Student: What is the target, and where does the binder sit on it?

Tutor: The target is a winged helix-turn-helix transcriptional regulator from Haloferacales, or possibly one domain of it. The binder, a nanobody, is modelled on a site where helices, loops and strands present hydrophobic side chains among charged ones. Every structure and outcome here is computed, and none rests on a binding measurement.

Student: Here is the target sequence: MNPEHLRDADKGILDELKTGRANAPLLAERLDYSKQYVRERLVILKREGHIRSLGYGLYEFVNDPRETHGED

And here is the starting nanobody: DVQLVESGGGLVQPGGSLRLSCAASGDIFSIISMGWYRQAPGKQRELVATIFDNGRTYYADSVKGRFTISRDNAKNTVYLQMNSLRPEDTAVYYCNAAVRLRSGRYEEYWGQGTLVTVSS

Backbone model:
Amino acid sequence: MNPEHLRDADKGILDELKTGRANAPLLAERLDYSKQYVRERLVILKREGHIRSLGYGLYEFVNDPRETHGED
Amino acid sequence: DVQLVESGGGLVQPGGSLRLSCAASGDIFSIISMGWYRQAPGKQRELVATIFDNGRTYYADSVKGRFTISRDNAKNTVYLQMNSLRPEDTAVYYCNAAVRLRSGRYEEYWGQGTLVTVSS
């Protein structure tokens, strides 16, 4: 997705997942958002191809649109 | 298949301590996360603590500062050290793991549960 469309929560989720796999409870606590809001943003980031679901509420990092656009 | 075996539950007085263990065995390529849930009578199962493969931990607010999750990677075993126990901690505690099987599939497994009773 276009990096200027990333919300602050999206940026935080991507940064956290770069360091390891996580679920919504961990991300919500570390980023100080509600679990529900994090789940909504995880759905969007997954649909845009930036993260991958492993099932069972676990996610892993795929790519960061900020790095692809910003490094070119 | 993967099996999770919990141990360490029991009866303890308020303010006491218990240590739960959960060992994973079977068709394991790698463990992605291990953790503990609990269910008290008449309540829904709730997440207590999780440890991820990169060492990060999550704790429910109700147990922060009192419970510590740790993992022995060589033994595929997770521990829950429970200190300053309260009657409200009374529940069946279930071990949970997200595992990558040797087939490459990711699967979730649950233990049978171990009862923790905090009462005088």

How do they meet?

Tutor: We number each chain sequentially, without an antibody scheme. In the binder's CDR2, Phe52 and Tyr58 lie against target Leu26 and its neighbours, while Asp53 and Arg56 form salt bridges with target Arg21 and Glu16, respectively. Ile32 of CDR1 touches target Arg21 and Leu58, CDR3 reaches target Leu54 and Tyr56, and framework Lys64 pairs with target Glu29. Each trial makes a substitution in the best binder so far, called the reference, and is compared with it.

Student: In the first trial, is p.Ala98Thr a gain, a loss or neutral for binding?

Tutor: A predicted gain. Ala98 in CDR3 only grazes target Leu58, whereas threonine rests against it, so the larger, branched side chain probably fills a gap. Binder Asp61 also ceases to lie near the like charge of target Glu29. This variant becomes the reference.

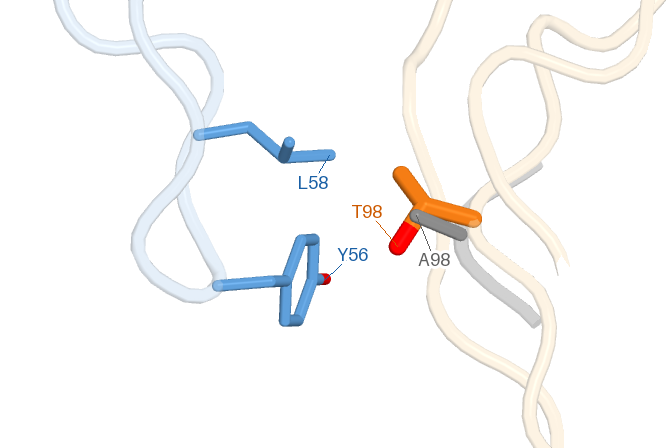
The p.Ala98Thr substitution, with the old side chain in gray, the new one in orange, and target Tyr56 and Leu58 in blue. Only one of the repeated predictions is pictured each time, with dashes for its possible hydrogen bonds; only those that persist from model to model count as bonds in the text.

Student: Tell me whether p.Ser33Val affects how the nanobody binds.

Tutor: It seems to: predicted binding improves. Ser33 in CDR1 hardly reaches target Leu58, but valine packs against it. A leucine side chain offers a hydroxyl no hydrogen bond, so a nonpolar neighbour plausibly suits it better. Val33 joins Thr98 in the reference.

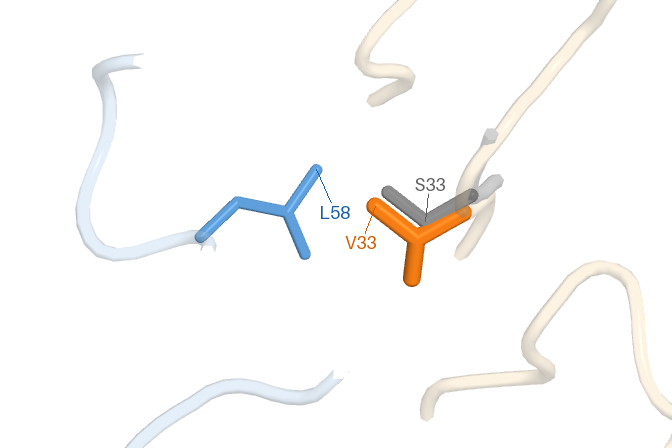
The p.Ser33Val substitution beside target Leu58.

Student: Should p.Tyr58Gln be avoided?

Tutor: Yes, predicted binding drops sharply. The binder's Tyr58, in CDR2, lies across target Pro25, Leu26 and Glu29 and hydrogen bonds to target Lys35. With glutamine there is no reliable model of the complex, so its contacts are unknown. It can form hydrogen bonds, but presumably cannot replace the ring's broad surface.

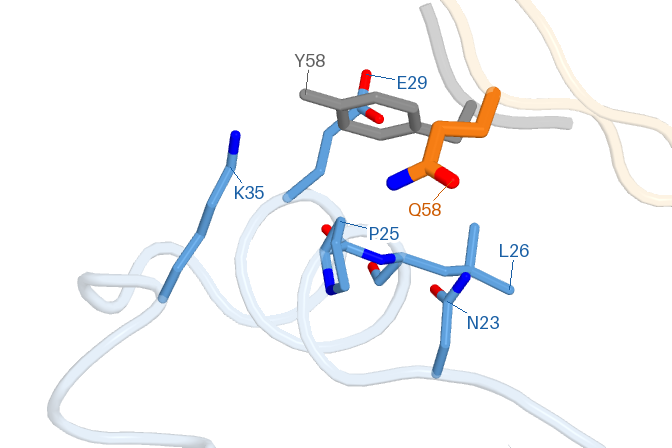
The p.Tyr58Gln substitution with target Asn23, Pro25, Leu26, Glu29 and Lys35.

Student: How would you label p.Phe52Met: gain, loss or neutral?

Tutor: A large predicted loss. Phe52 in CDR2 nestles against target Arg21, Ala22, Asn23 and Leu26, and the methionine variant cannot be placed with confidence. Methionine is hydrophobic too, but flexible, which suggests that this spot needs the shape of a rigid, flat ring.

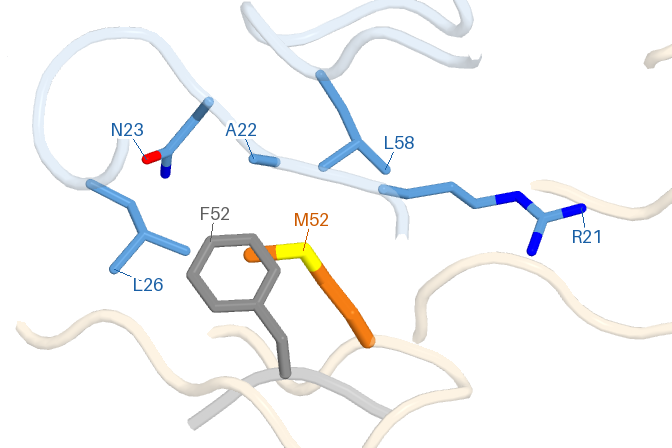
The p.Phe52Met substitution among target Arg21, Ala22, Asn23, Leu26 and Leu58.

Student: Does p.Phe52Leu affect binding?

Tutor: It seems to: computed binding weakens greatly. Phenylalanine's fit against target Leu26 and the loop from Arg21 to Asn23 gives way to an uncertain arrangement. Leucine is shorter and branched, and may be unable to span the same surface. The reference keeps Phe52.

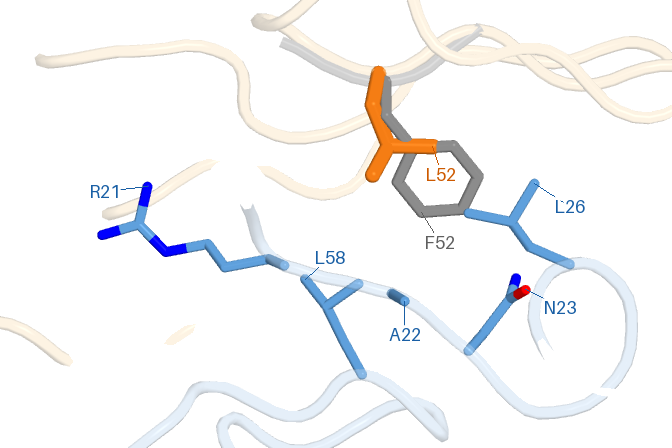
The p.Phe52Leu variant laid onto the reference pose, with target Arg21, Ala22, Asn23, Leu26 and Leu58.

Student: Is p.Tyr58Arg one to avoid?

Tutor: Yes, binding is expected to fall steeply. Arginine could in principle pair with target Glu29, but no dependable complex emerges. As with glutamine, the likely cost is losing the ring over target Pro25 and Leu26, and a positive charge near target Lys35 may add to it.

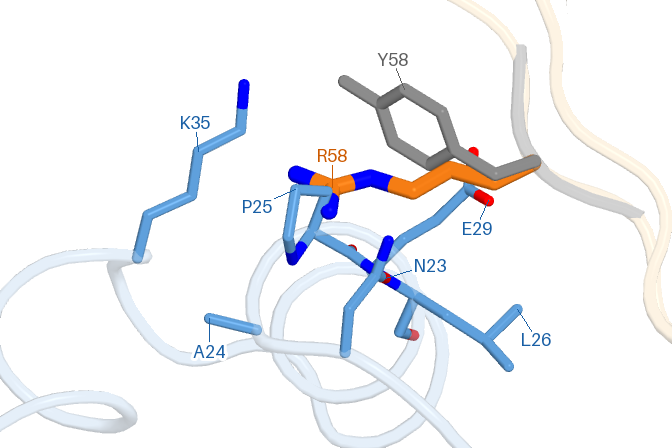
The p.Tyr58Arg variant laid onto the reference pose, with target residues including Pro25, Leu26, Glu29 and Lys35.

Student: Label p.Tyr106Trp as a gain, a loss or neutral.

Tutor: A large loss, by prediction. In the reference, Tyr106 of CDR3 hydrogen bonds to target Arg21 and leans on target Leu54. Tryptophan leaves the binder's placement unresolved. It is bulkier and lacks the hydroxyl, and either difference could be responsible.

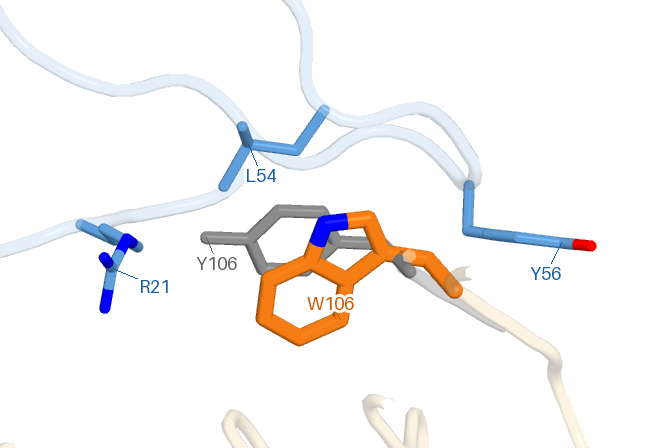
The p.Tyr106Trp substitution with target Arg21, Leu54 and Tyr56.

Student: Does p.Arg56Ser change how the nanobody binds?

Tutor: Apparently so: modelled binding is far weaker. The binder's Arg56, in CDR2, forms a salt bridge with target Glu16 and hydrogen bonds to target Thr19 and the backbone of Glu16, Gly20 and Arg21. It also lies against target Leu26 and Arg30, despite the latter's like charge. The serine variant has no trustworthy pose, probably because so short a side chain cannot sustain that network.

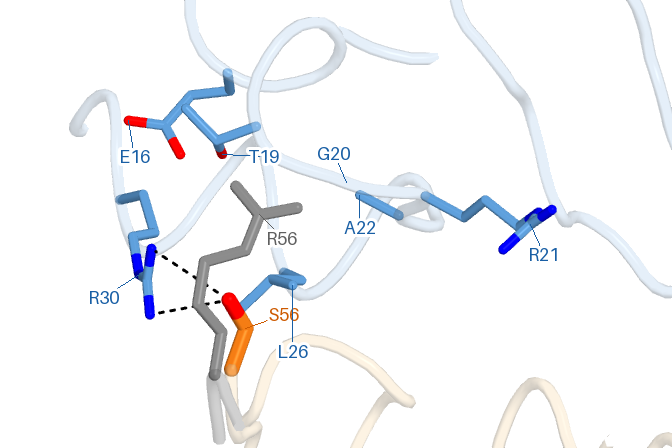
The p.Arg56Ser substitution with target residues including Glu16, Thr19, Gly20, Arg21, Leu26 and Arg30.

Student: Should a designer avoid p.Glu108His?

Tutor: Yes, predicted binding drops. At this CDR3 position, histidine rests on target Tyr56 just as glutamate does. However, binder Glu107 loses its hydrogen bond to that tyrosine, and binder Arg56 loses its bond to the backbone of target Glu16. The ring may shift the binder enough to disturb them. The reference is unchanged.

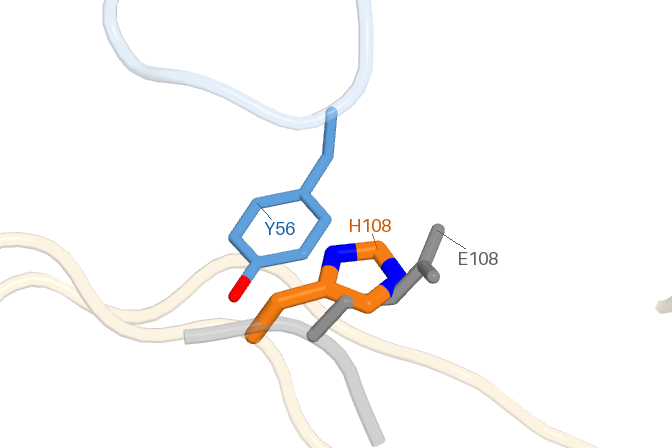
The p.Glu108His substitution beside target Tyr56.

Student: Is p.Phe52Tyr a gain, a loss or neutral?

Tutor: A large computed loss, with no convincing placement on the target. The ring is retained, but its added hydroxyl may find neither room nor a partner where phenylalanine meets target Ala22, Asn23 and Leu26. Taken with methionine and leucine, this suggests a close fit to phenylalanine itself.

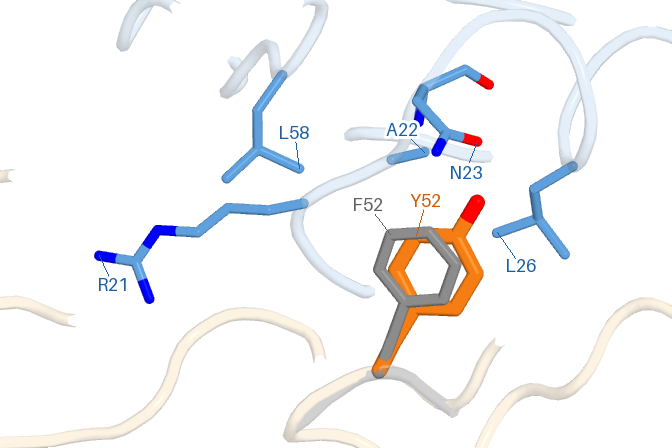
The p.Phe52Tyr variant laid onto the reference pose, with target Arg21, Ala22, Asn23, Leu26 and Leu58.

Student: Tell me whether p.Glu107Tyr affects binding.

Tutor: It seems to: predicted binding weakens severely. Glu107 in CDR3 hydrogen bonds to target Tyr56, which the new tyrosine only brushes. Binder Arg56 also loses its bond to the backbone of target Arg21. A carboxylate is a good acceptor for a tyrosine hydroxyl, and the ring apparently supplies little in exchange.

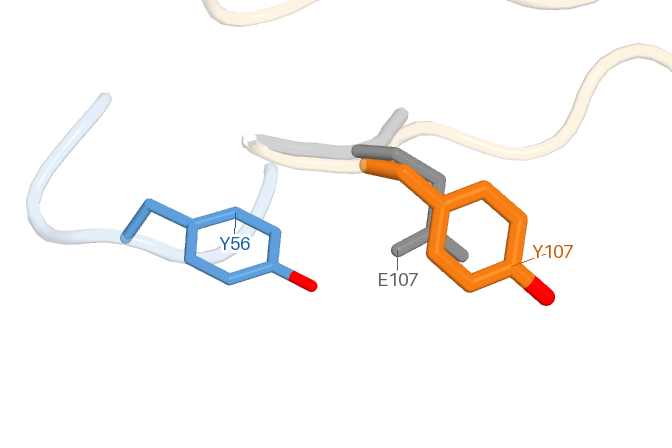
The p.Glu107Tyr substitution beside target Tyr56.

Student: Should p.Glu108Gln be avoided?

Tutor: No, it boosts predicted binding. Glutamine lies against target Tyr56 as glutamate does, and the only new feature is binder Asp61 approaching the like charge of target Glu29, so the contacts don't explain the gain. Perhaps it helps to shed the charge while keeping glutamate's shape, which histidine does not keep. Gln108 enters the reference alongside Val33 and Thr98.

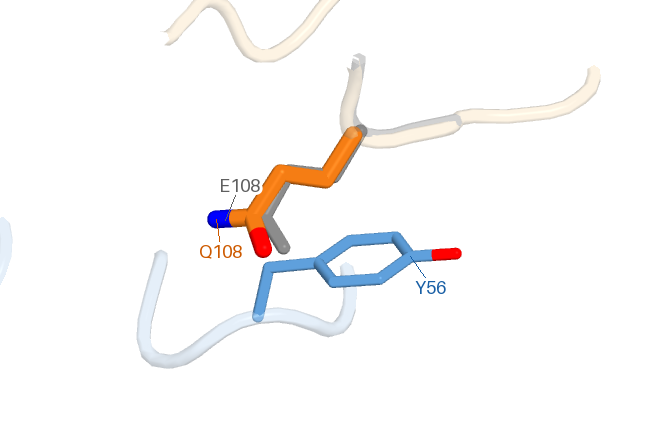
The p.Glu108Gln substitution beside target Tyr56.

Student: On this new reference, is p.Phe52Leu a gain, a loss or neutral?

Tutor: Again a large predicted loss. Binder Phe52 here touches target Leu58 as well as Arg21, Ala22, Asn23 and Leu26, and leucine once more yields no reliable complex. The improvement in CDR3 does not appear to make the ring dispensable.

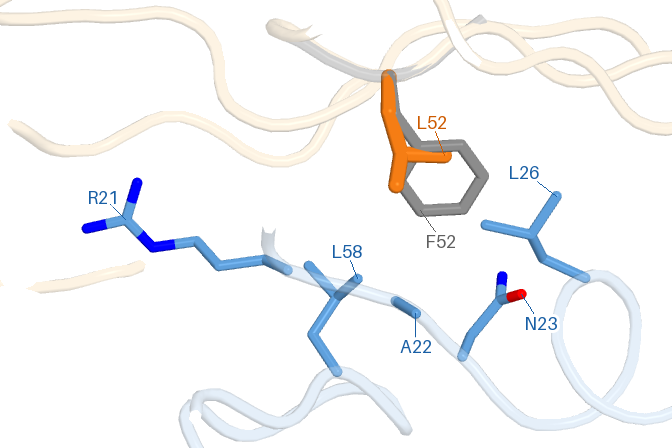
The p.Phe52Leu variant laid onto the updated reference pose, with target Arg21, Ala22, Asn23, Leu26 and Leu58.

Student: Does p.Thr57Lys have any effect on binding?

Tutor: It doesn't appear to; the prediction is about the same. Although it lies between Arg56 and Tyr58 in CDR2, Thr57 only skims target Leu26, and lysine does likewise. The side chain probably points away from the interface. The reference keeps threonine.

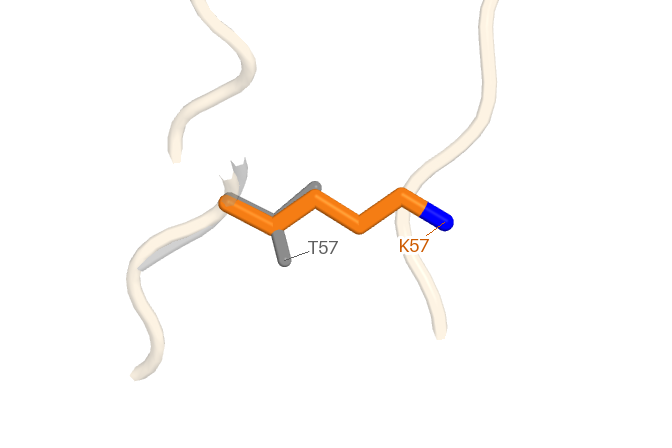
The p.Thr57Lys substitution, with no target residue near enough to be drawn.

Student: Is p.Ile32Asn a substitution to avoid?

Tutor: Yes, computed binding drops a long way. Ile32 in CDR1 contacts target Arg21 and Leu58, while asparagine keeps only Arg21. Binder Asp61 is no longer close to target Glu29, but any relief from repulsion fails to compensate. A polar amide may be poorly suited to the hydrophobic surface around target Leu58.

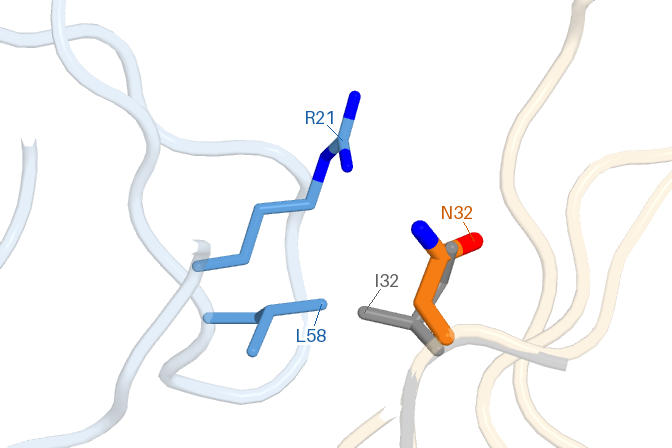
The p.Ile32Asn substitution with target Arg21 and Leu58.

Student: Which label fits p.Val33Asp: gain, loss or neutral?

Tutor: Loss, and the predicted effect is large. Binder Val33 sits against target Leu58, whereas the aspartate variant has no well-defined pose. Burying a charge beside leucine is costly, which would fit valine outperforming both aspartate and serine here.

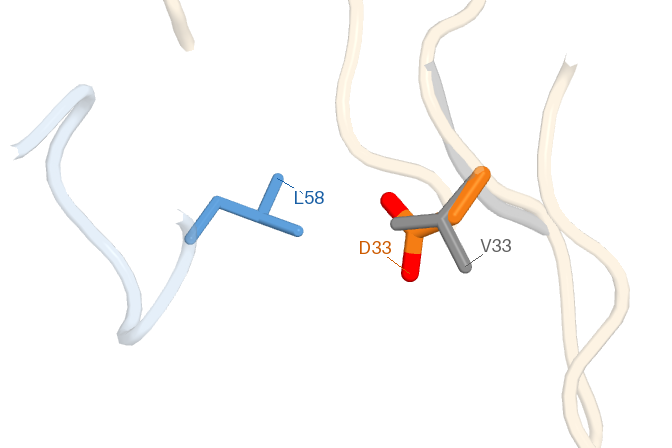
The p.Val33Asp variant laid onto the reference pose, beside target Leu58.

Student: Tell me whether p.Thr57Met alters binding.

Tutor: It doesn't appear to in the prediction. Methionine, like threonine, scarcely reaches target Leu26, and binder Phe52 loses its contact with target Arg21 at no evident cost. Both a charged and a hydrophobic replacement are thus tolerated, as expected of a peripheral position. The reference stays as it is.

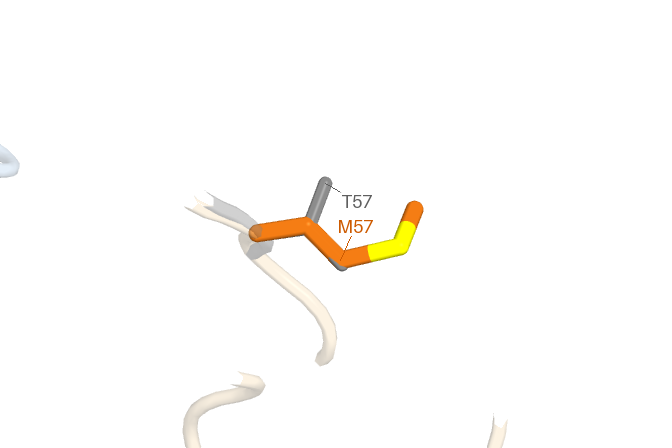
The p.Thr57Met substitution, with no target residue near enough to be drawn.

Student: Should p.Ile32Asp be avoided?

Tutor: Yes, modelled binding falls heavily. Isoleucine's contact with target Arg21 might suggest an opening for a salt bridge, but the aspartate variant cannot be positioned reliably. Binder Asp53 already pairs with that arginine, and, as with asparagine, a polar group near target Leu58 is probably unwelcome.

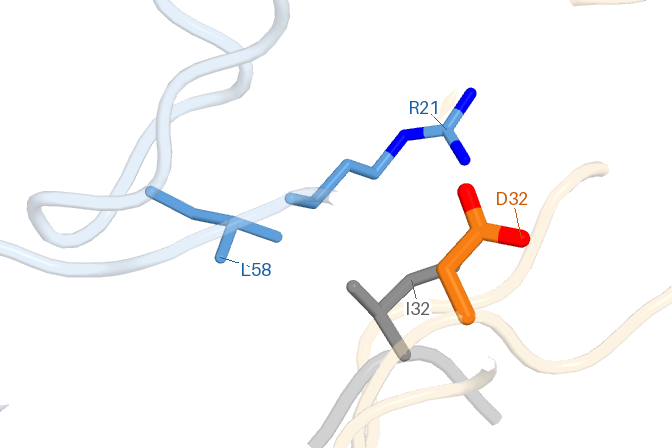
The p.Ile32Asp substitution with target Arg21 and Leu58.

Student: Label p.Ile32Gly as a gain, a loss or neutral.

Tutor: A predicted gain, and it becomes the reference. Glycine gives up isoleucine's contact with target Arg21 and only grazes Leu58, but contacts shift elsewhere. Binder Asp53 now packs against target Arg21 and hydrogen bonds to its backbone, and binder Asn54 gains a hydrogen bond to target Thr19. In exchange, binder Arg56 loses its bond to Thr19, binder Phe52 parts from Arg21, and framework Leu47 leaves target Pro25. Removing the side chain may let CDR2 settle better on the target loop, without the polar group that asparagine or aspartate would bring.

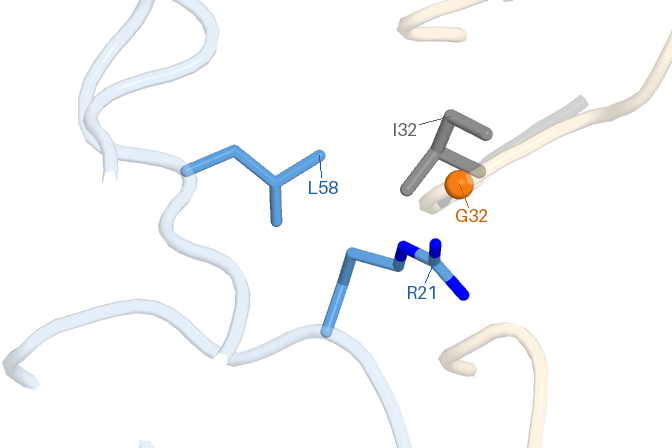
The p.Ile32Gly substitution with target Arg21 and Leu58.

Student: Which design is best overall?

Tutor: The one carrying p.Ile32Gly, p.Ser33Val, p.Ala98Thr and p.Glu108Gln. It is predicted to bind far better than the starting nanobody, and its interface is modelled with confidence. Its sequence is: DVQLVESGGGLVQPGGSLRLSCAASGDIFSIGVMGWYRQAPGKQRELVATIFDNGRTYYADSVKGRFTISRDNAKNTVYLQMNSLRPEDTAVYYCNATVRLRSGRYEQYWGQGTLVTVSS

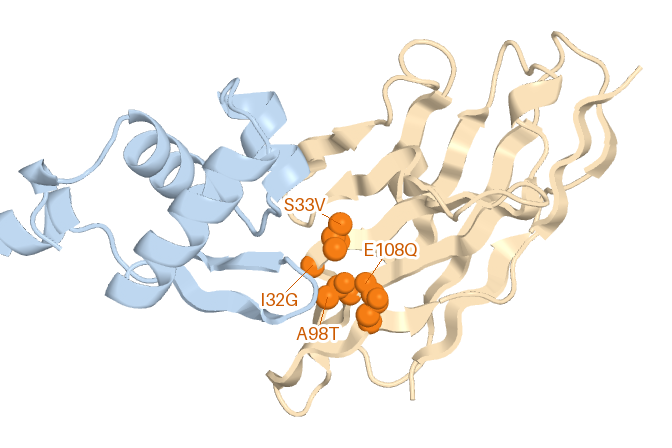
The whole final complex, with the target in pale blue, the binder in pale orange and the side chains that differ from the start as orange spheres.

Student: So what does this target want from a binder?

Tutor: The predictions favor a core built on CDR2: Phe52 against target Ala22, Asn23, Leu26 and Leu58, Tyr58 across target Pro25, Leu26 and Glu29, and Arg56 reaching target Glu16 and the nearby backbone. Binder Asp53, Asn54 and Lys64 add polar contacts, though no trial tests them.

Around target Leu58, they favor compact, branched side chains, Val33 and Thr98, with glycine at binder position 32. In CDR3 they also favor Tyr106 on target Leu54, with Glu107 as a hydrogen-bond acceptor and Gln108 as a neutral neighbour for target Tyr56. Binder position 57 appears tolerant.

They argue against replacing the binder's Phe52, even with a similar residue, or giving up its Arg56 or Tyr58. They also disfavor asparagine or aspartate at binder position 32, aspartate at 33, tryptophan at 106, tyrosine at 107 and histidine at 108.